Side-chain substitutions in a nanobody designed against a DUF952 domain-containing protein

The target was a DUF952 domain-containing protein from a Parvularculaceae bacterium, possibly represented by a single domain.

Target sequence: MTAIYKILSLADWRGALESGLVPPADIDRRDGFIHLSAEDQVLETARLHFAGREDLVAAEFCAEDFGDHLKWEASRGGALFPHLFAELRADKATLARRLVAADGGFEFGGDVE

Starting nanobody (VHH), numbered sequentially along the chain: QVQLQESGGGLVQAGSSLRLACAATGSSFSDYTMGWYRQAPGKQRGMVAIITPSGTTHYADSVKGRFTISRDNAKNTVYLQMNSLKPEDTATYYCHALNLERGTSASESYAYWGQGTQVTVSS

Predicted complex (target, then binder):
């Protein structure tokens, strides 16, 4: 399976577990699709766009579960990033991990749930 | 809440053109990411074309250069112009709407499907 990640607050993640739906972020609403990150992209995305946050979770999903709703498109630096053109349901997550501050950026912390 | 109604399907010969339309109910259509997906018997539903609120388009490789997605926000309608049709384009075509402005309620989906319209391309 190919791991892809949504970065969100712990509060939003807990809300998503209760409602069944991961809420779109402001950037998702603006661009018209849900932004996700590959495993080798997630920590840099956190460093660039979420600096200083202490409440972050990376929720892990299997890219293969989304079929053709997931499209890999060139973005930052020409690399392909996963863009989701569907609801992101919380029960599709395989796990969720904290993102913790480390050396001017982030590293994966302990599991949530 | 969004309801979607497709039209424009039919039986045509290879090389012909068709235009599908999908009328949406609900406010804020201009905020929706609209798409067309298709499913042939025994196959998984696959993306054909997507258009975002900003007008950015995405196409499956198999239809690039032949199909064009467009939207008319005044009419709450998305279109799929299908040119140079091939037998392998035969499928049920479904309209899909993604409303990312409304996706946070426990009781409200933010993705919606139409009922589908059949396109059959004979050789």
């Amino acid at each position: 399976m190919t791991a892809i990640y949504k970065i969100l607050s712990l509060a939003d993640w807990r809300g998503a577990l209760e409602s069944g739906l991961v809420p779109p972020a402001d950037i998702d609403r603006r661009d018209g699709f849900i932004h996700l990150s590959a495993e080798d992209q997630v920590l840099e995305t956190a460093r660039l766009h979420f600096a200083g946050r202490e409440d972050l979770v990376a929720a892990e999903f299997c890219a293969e579960d989304f079929g053709d709703h997931l499209k890999w498109e060139a973005s930052r630096g020409g690399a392909l990033f996963p863009h989701l053109f569907a609801e992101l349901r919380a029960d599709k997550a395989t796990l969720a991990r904290r993102l913790v501050a480390a050396d001017g950026g982030f590293e994966f912390g302990g599991d949530v749930e | 809440q969004v309801q979607l109604q497709e039209s424009g399907g039919g039986l045509v010969q290879a090389g012909s053109s068709l235009r599908l339309a999908c009328a949406a109910t609900g406010s804020s259509f201009s905020d929706y990411t609209m798409g067309w997906y298709r499913q042939a018997p025994g196959k998984q539903r696959g993306m054909v074309a997507i258009i975002t609120p900003s007008g950015t388009t995405h196409y499956a490789d198999s239809v690039k250069g032949r199909f064009t997605i467009s939207r008319d926000n005044a009419k709450n309608t998305v279109y799929l112009q299908m040119n140079s049709l091939k037998p392998e384009d035969t499928a049920t075509y479904y309209c899909h709407a993604l409303n990312l402005e409304r996706g946070t309620s426990a009781s409200e989906s933010y993705a919606y499907w139409g009922q589908g319209t059949q396109v059959t391309v004979s050789s």

All structures and effects on binding described here came from computation, and none from experiment.

The first design changed Y to F at position 59 in CDR2 and L to R at position 98 in CDR3. The change was predicted to hurt binding severely. In the starting design, which served as the reference, Y59 only grazed target K71, while L98 rested against target F85 and A86. The variant could not be placed reliably on the target. A charged side chain may have been ill suited to the nonpolar site at 98, although the two substitutions were not separated. Neither was kept.

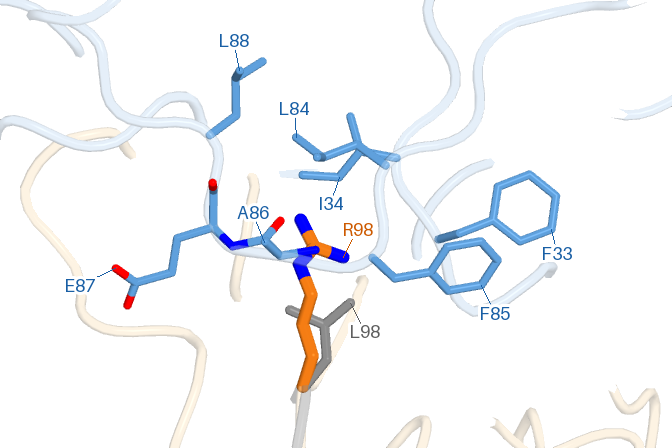
L to R at position 98, overlaid on the reference pose near target F85 and A86, with the old side chain in gray, the new one in orange and target residues in blue. Dashes in these pictures mark polar contacts in a single prediction; the discussion ignores those that don't recur across predictions.

The next design changed I to R at position 50 in CDR2. This variant was predicted to be better able to bind the target. I50 had lain against target F85; R50 preserved that contact and added a hydrogen bond to the backbone of target D68. Arginine combines a greasy stem with a hydrogen-donating tip, which probably let it serve both partners. Contacts between binder M47 and target K71, and between binder L100 and target I34, were lost. The design became the reference.

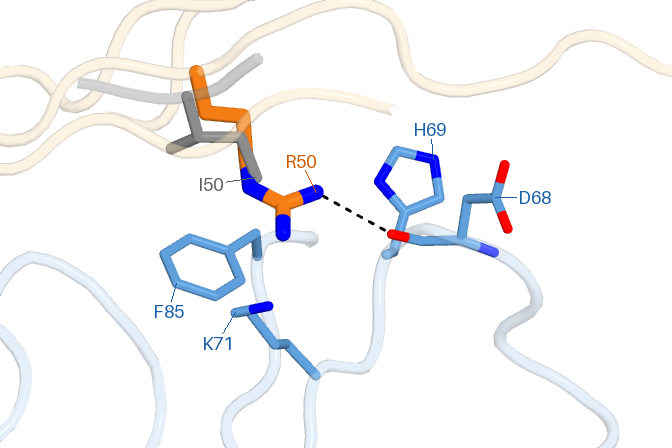
I to R at position 50, with target D68, H69, K71 and F85.

Grafting H to K at position 58 (CDR2) and L to Q at position 100 (CDR3) onto the reference greatly loosened its predicted grip. H58 had contacted target K71 and F85 and formed a hydrogen bond to E73. L100 had nestled among target P24, D28, R29, G32 and F33. No dependable binding arrangement emerged. Replacing a flat ring with a flexible cation, or leucine with a polar amide, could each have spoiled the fit. The reference was retained.

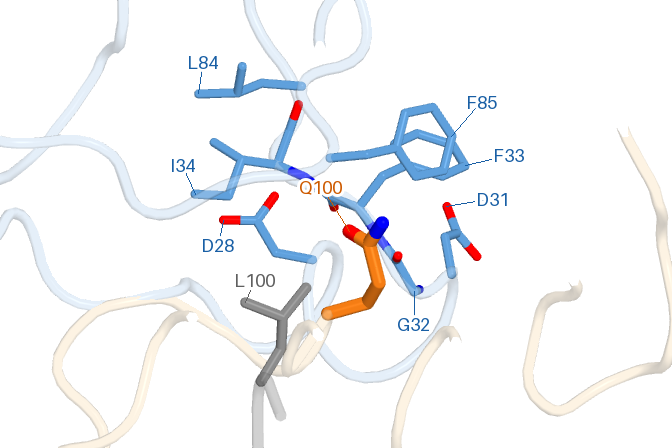
L to Q at position 100, overlaid on the reference pose near target D28, G32, F33 and I34.

The combination of L to Y at position 98 and E to V at position 108, both in CDR3, was predicted to hurt binding badly. E108 had only brushed target L21, whereas L98 sat directly on target F85 and A86. The variant's position on the target was uncertain. Tyrosine may have been too bulky for the space leucine occupied, but an effect of V108 could not be excluded. Both were discarded.

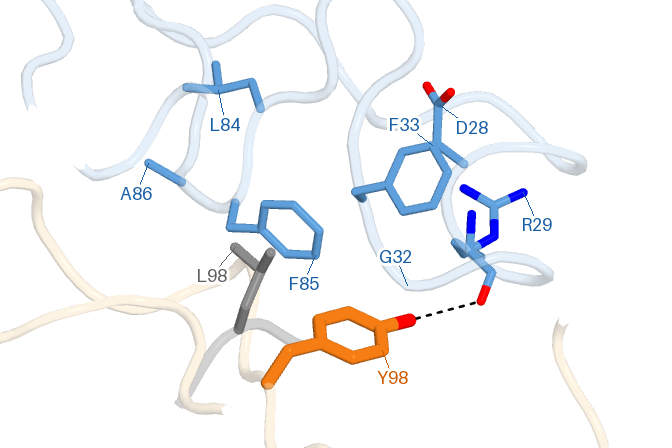
L to Y at position 98, with target G32, F33, F85 and A86.

A design with H to Y at position 58 and L to Y at position 98 was expected to be much less able to bind. Again the model gave no trustworthy complex. Tyrosine is longer than histidine and might not have reproduced the hydrogen bond from 58 to target E73. The recurrence of Y98 also cast suspicion on a large ring beside target F85, without isolating it. The reference stood.

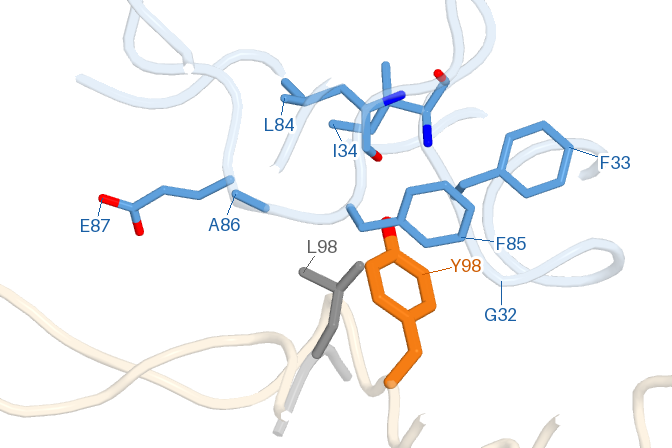
L to Y at position 98, with target F33, F85, A86 and E87.

Introducing L to K at position 100 and R to Q at position 102, both in CDR3, sharply weakened the modelled grip. The nanobody adopted a different pose. K100 left the patch around target P24 and F33 and made only glancing contact with target E73 and A74, while Q102 had no persistent partner in place of the contact between R102 and target R29. Together with the Q100 design, this suggested that position 100 needed a nonpolar side chain. The pair was dropped.

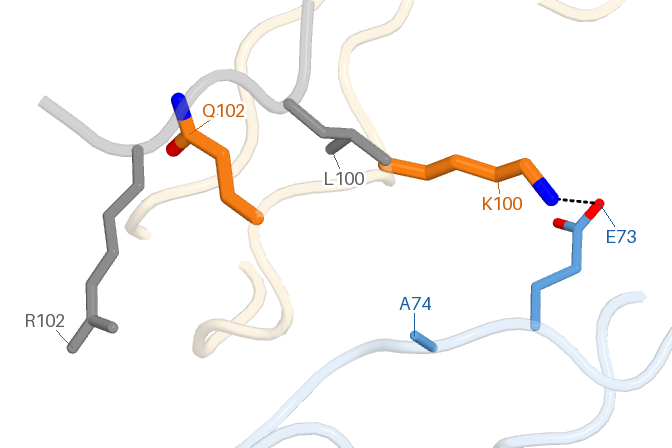
L to K at position 100 and R to Q at position 102, with the old binder overlaid on the new pose near target E73 and A74.

The change of R to E at position 50 with H to M at position 96 (CDR3) was predicted to be very harmful to binding. The variant found no well-defined pose. Glutamate cannot ordinarily donate the hydrogen bond that R50 made to the backbone of target D68, and would bring negative charge near that acidic residue. Methionine also removed the ring that H96 had set against target H69. Either could have been responsible, and the reference was unchanged.

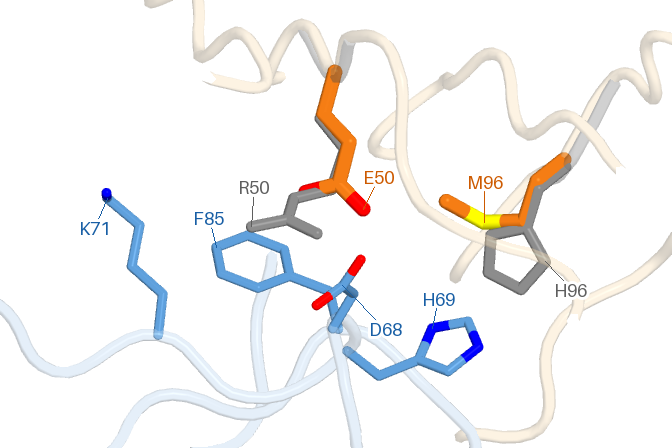
R to E at position 50 and H to M at position 96, overlaid on the reference pose near target D68, H69 and F85.

The variant carrying T to V at position 33 (CDR1) and S to D at position 109 (CDR3) was predicted to be far less able to bind. T33 had touched target F85 and formed a hydrogen bond to the backbone of target G32; valine has a similar shape but lacks the hydroxyl. S109 had lightly contacted target L21 and E87, and aspartate might have been repelled by the latter. With no reliable structure, these explanations remained tentative. Neither substitution was carried forward.

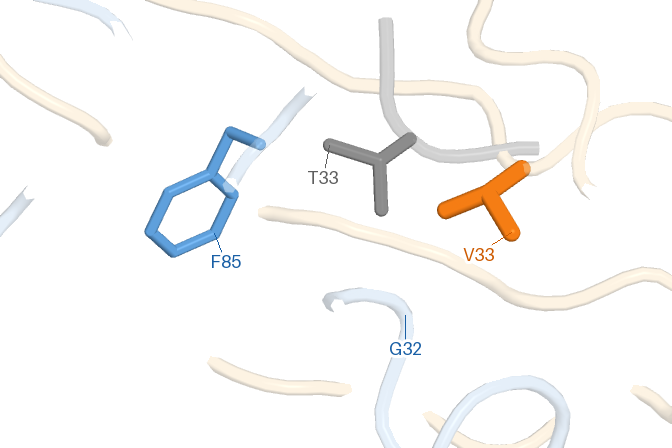
T to V at position 33, with target G32 and F85.

Grafting S to T at position 107 and Y to N at position 110 onto the reference CDR3 greatly loosened its computed grip. S107 had merely skimmed target S19. Y110, by contrast, lay against target L21, P24, I34 and E87, with hydrogen bonds to the backbones of V22 and L88 and another from its own backbone to E87. The variant could not be positioned with confidence. Asparagine has neither the ring nor the reach of tyrosine, making it the likelier cause. The pair was set aside.

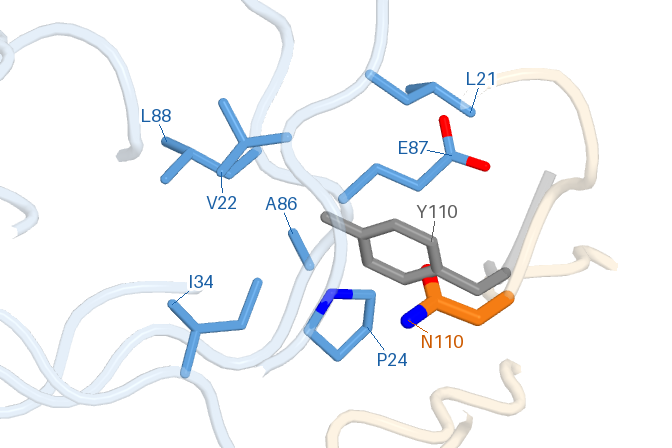
Y to N at position 110, overlaid on the reference pose near target L21, V22, P24, I34 and L88.

Changing H to Y at position 96 and Y to P at position 110 was predicted to hurt binding severely. No credible complex was obtained. Proline removed the aromatic side chain at 110, and it also lacks the backbone NH that may have bonded to target E87. The larger ring at 96 might additionally have crowded target H69. The reference was kept.

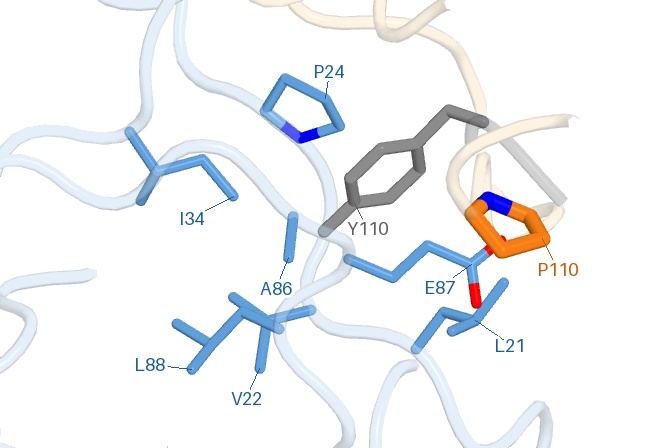
Y to P at position 110, overlaid on the reference pose near target V22, P24, E87 and L88.

The single substitution T to Y at position 52 in CDR2 was expected to leave the nanobody much less able to bind. T52 had only marginal contact with target D31 and F85. Y52 pressed against F85 and gained a hydrogen bond to target E73, but the pose shifted. Binder H58 lost target F85, binder E101 lost target R29, and binder Y110 lost its hydrogen bond to the backbone of target V22. The larger residue apparently made its own contacts at the expense of established ones, and it was not retained.

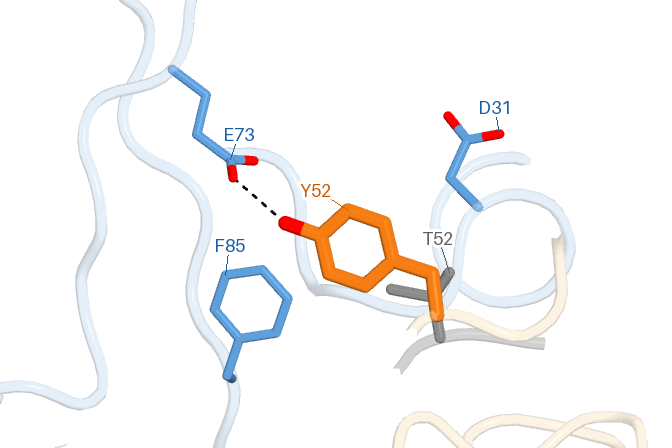
T to Y at position 52, with target D31, E73 and F85.

Adding P to R at position 53 (CDR2) and L to F at position 98 to the reference markedly weakened its predicted grip. P53 had sat at the edge of the interface, just reaching target G32, and may have helped shape its loop. Phenylalanine kept position 98 nonpolar but enlarged it beside target F85 and A86. The resulting pose was unresolved, and the blame could not be divided. Both were discarded.

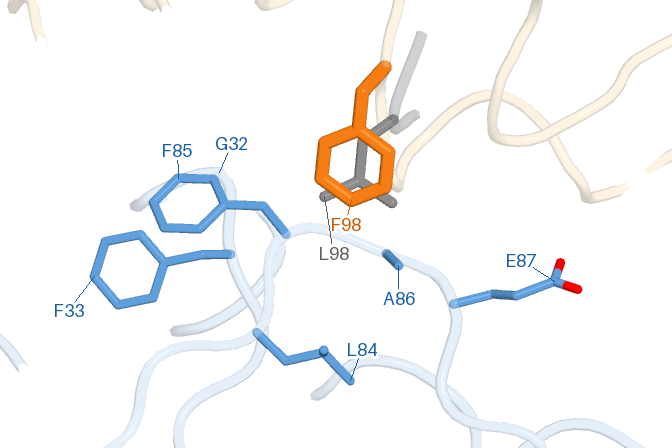
L to F at position 98, with target F33, F85 and A86.

The change of L to E at position 98, made alone, was predicted to hurt binding greatly. The model could not settle on a complex. Here the loss was attributable to one position: a carboxylate was presumably costly to bury against target F85 and A86, and nearby target E87 might have repelled it. Leucine remained in the reference.

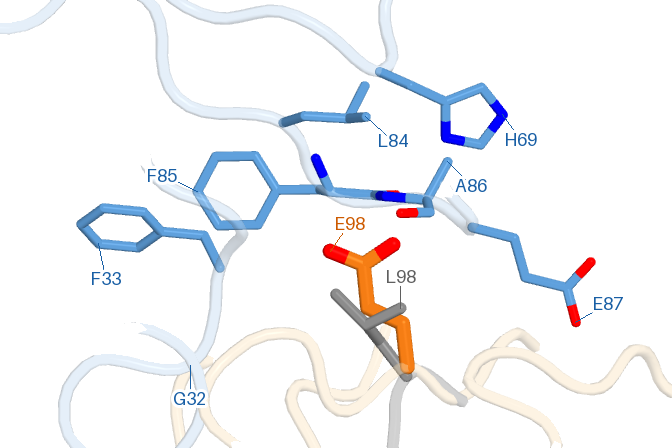
L to E at position 98, overlaid on the reference pose near target F85, A86 and E87.

A design with G to S at position 103 and T to V at position 104, both in CDR3, was predicted to be better able to bind. Neither original residue had a lasting target contact. S103 just reached target R29, and V104 still made none. Elsewhere, binder L100 regained target I34, while binder E101 lost its close contact with R29. The direct contacts explained little; replacing a flexible glycine may have steadied the loop. Both substitutions entered the new reference.

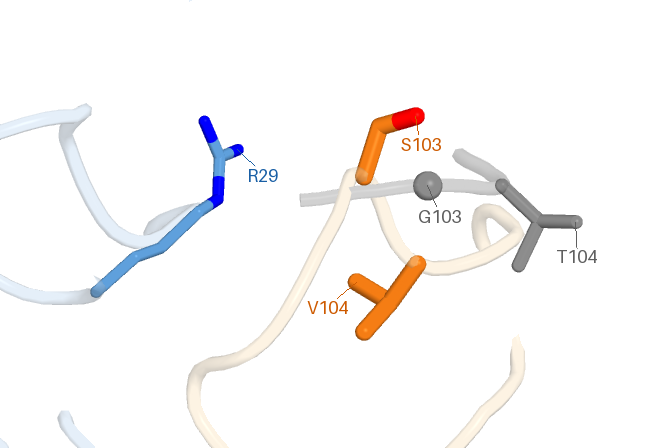
G to S at position 103 and T to V at position 104, with target R29.

Grafting L to S at position 98 and Y to A at position 110 onto this reference greatly loosened its predicted grip. The variant had no dependable placement. Both substitutions shortened central side chains, probably leaving gaps over target F85 and A86 and over target L21, P24 and I34. Alanine also lacked the tyrosine hydroxyl. The reference was retained.

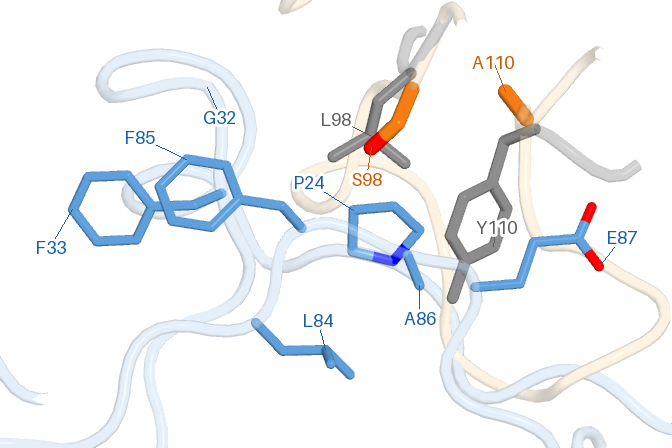
L to S at position 98 and Y to A at position 110, overlaid on the reference pose near target P24, F85 and E87.

The change of E to V at position 101 with R to V at position 102, in CDR3, was predicted to help binding. Both charged residues had only grazed target R29. V101 now rested against it, presumably along the nonpolar part of the arginine, while V102 had no persistent contact. Binder V104, inherited from an earlier design, newly engaged target L21 and P23. The loop may thus have settled closer to this nonpolar surface, though neither substitution could be credited alone. The design became the reference.

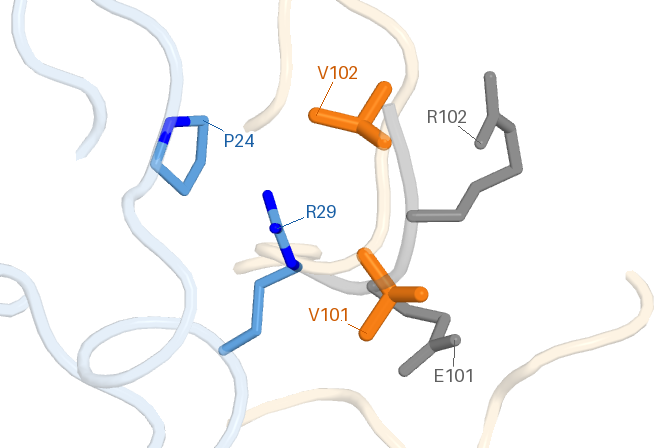
E to V at position 101 and R to V at position 102, with the old binder overlaid on the new pose near target P24 and R29.

The variant with L to F at position 98 and Y to S at position 110 was predicted to be far less able to bind. Its pose could not be established. Serine retained a hydroxyl but was probably too short to reach the backbones of target V22 and L88, and offered no ring for target L21, P24 and I34. Added bulk at 98 may have compounded the loss. Neither was kept.

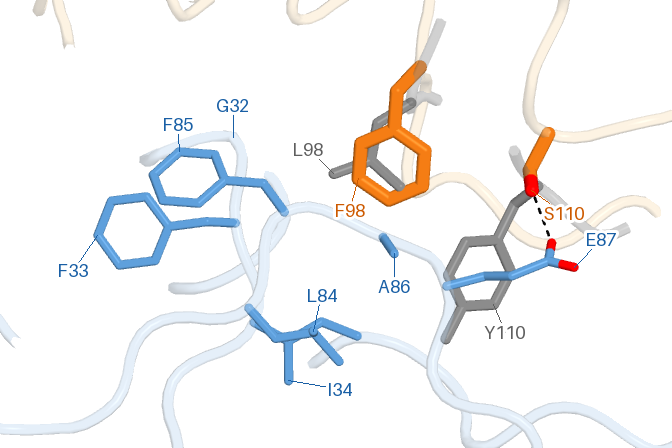
L to F at position 98 and Y to S at position 110, with target I34, F85, A86 and E87.

Introducing H to F at position 96 and L to I at position 98 severely weakened the modelled grip. Although both were fairly conservative, no reliable complex resulted. Phenylalanine lacks the polar nitrogens of the histidine that faced target H69, and isoleucine branches closer to the backbone than leucine. One or both sites therefore appeared sensitive to small differences. The reference stood.

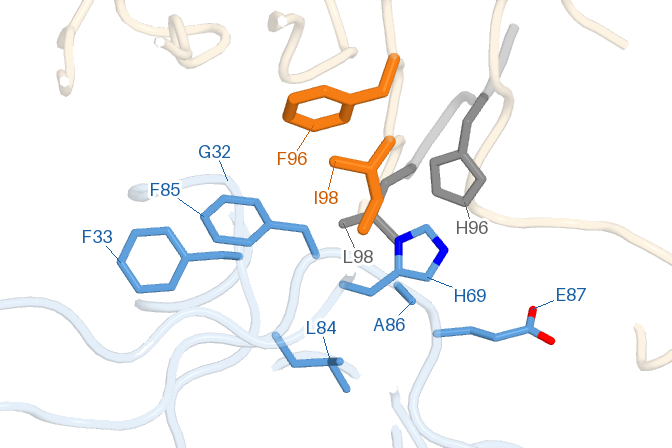
H to F at position 96 and L to I at position 98, with target H69, F85 and A86.

The best design overall carried I to R at position 50, E to V at 101, R to V at 102, G to S at 103 and T to V at 104. Its interface was modelled with confidence, and its predicted binding was far better than that of the starting design.

Final sequence: QVQLQESGGGLVQAGSSLRLACAATGSSFSDYTMGWYRQAPGKQRGMVARITPSGTTHYADSVKGRFTISRDNAKNTVYLQMNSLKPEDTATYYCHALNLVVSVSASESYAYWGQGTQVTVSS

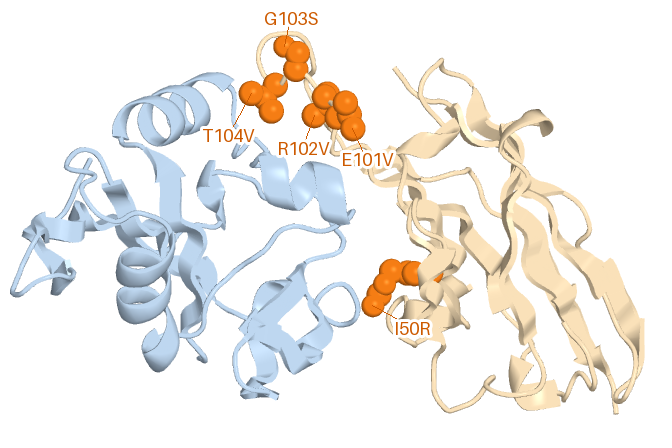
The final complex, with the target in pale blue, the binder in pale orange and side chains that differ from the start as orange spheres.

The predictions favored a binder that kept three CDR3 anchors: leucine at 98 on target F85 and A86, leucine at 100 in the patch around target P24, F33 and I34, and tyrosine at 110 between target L21, P24 and E87, with hydrogen bonds to the target backbone. Binder T33, R50 and H58 also surrounded F85, each adding a hydrogen bond, to target G32, D68 and E73 respectively. Binder Y37, H96 and W113 met target H69, M47 met D68, and S109 and A111 bonded to E87. Gains came from a long hydrogen-bond donor at 50 and from small, uncharged, mostly nonpolar residues at 101 to 104, near target L21, P23 and R29. The predictions argued against an acid at 98 and a bulky ring at 52. Every design that replaced T33, R50, H58, H96, L98, L100 or Y110 fared much worse, so these were best left intact, although most were altered only in pairs.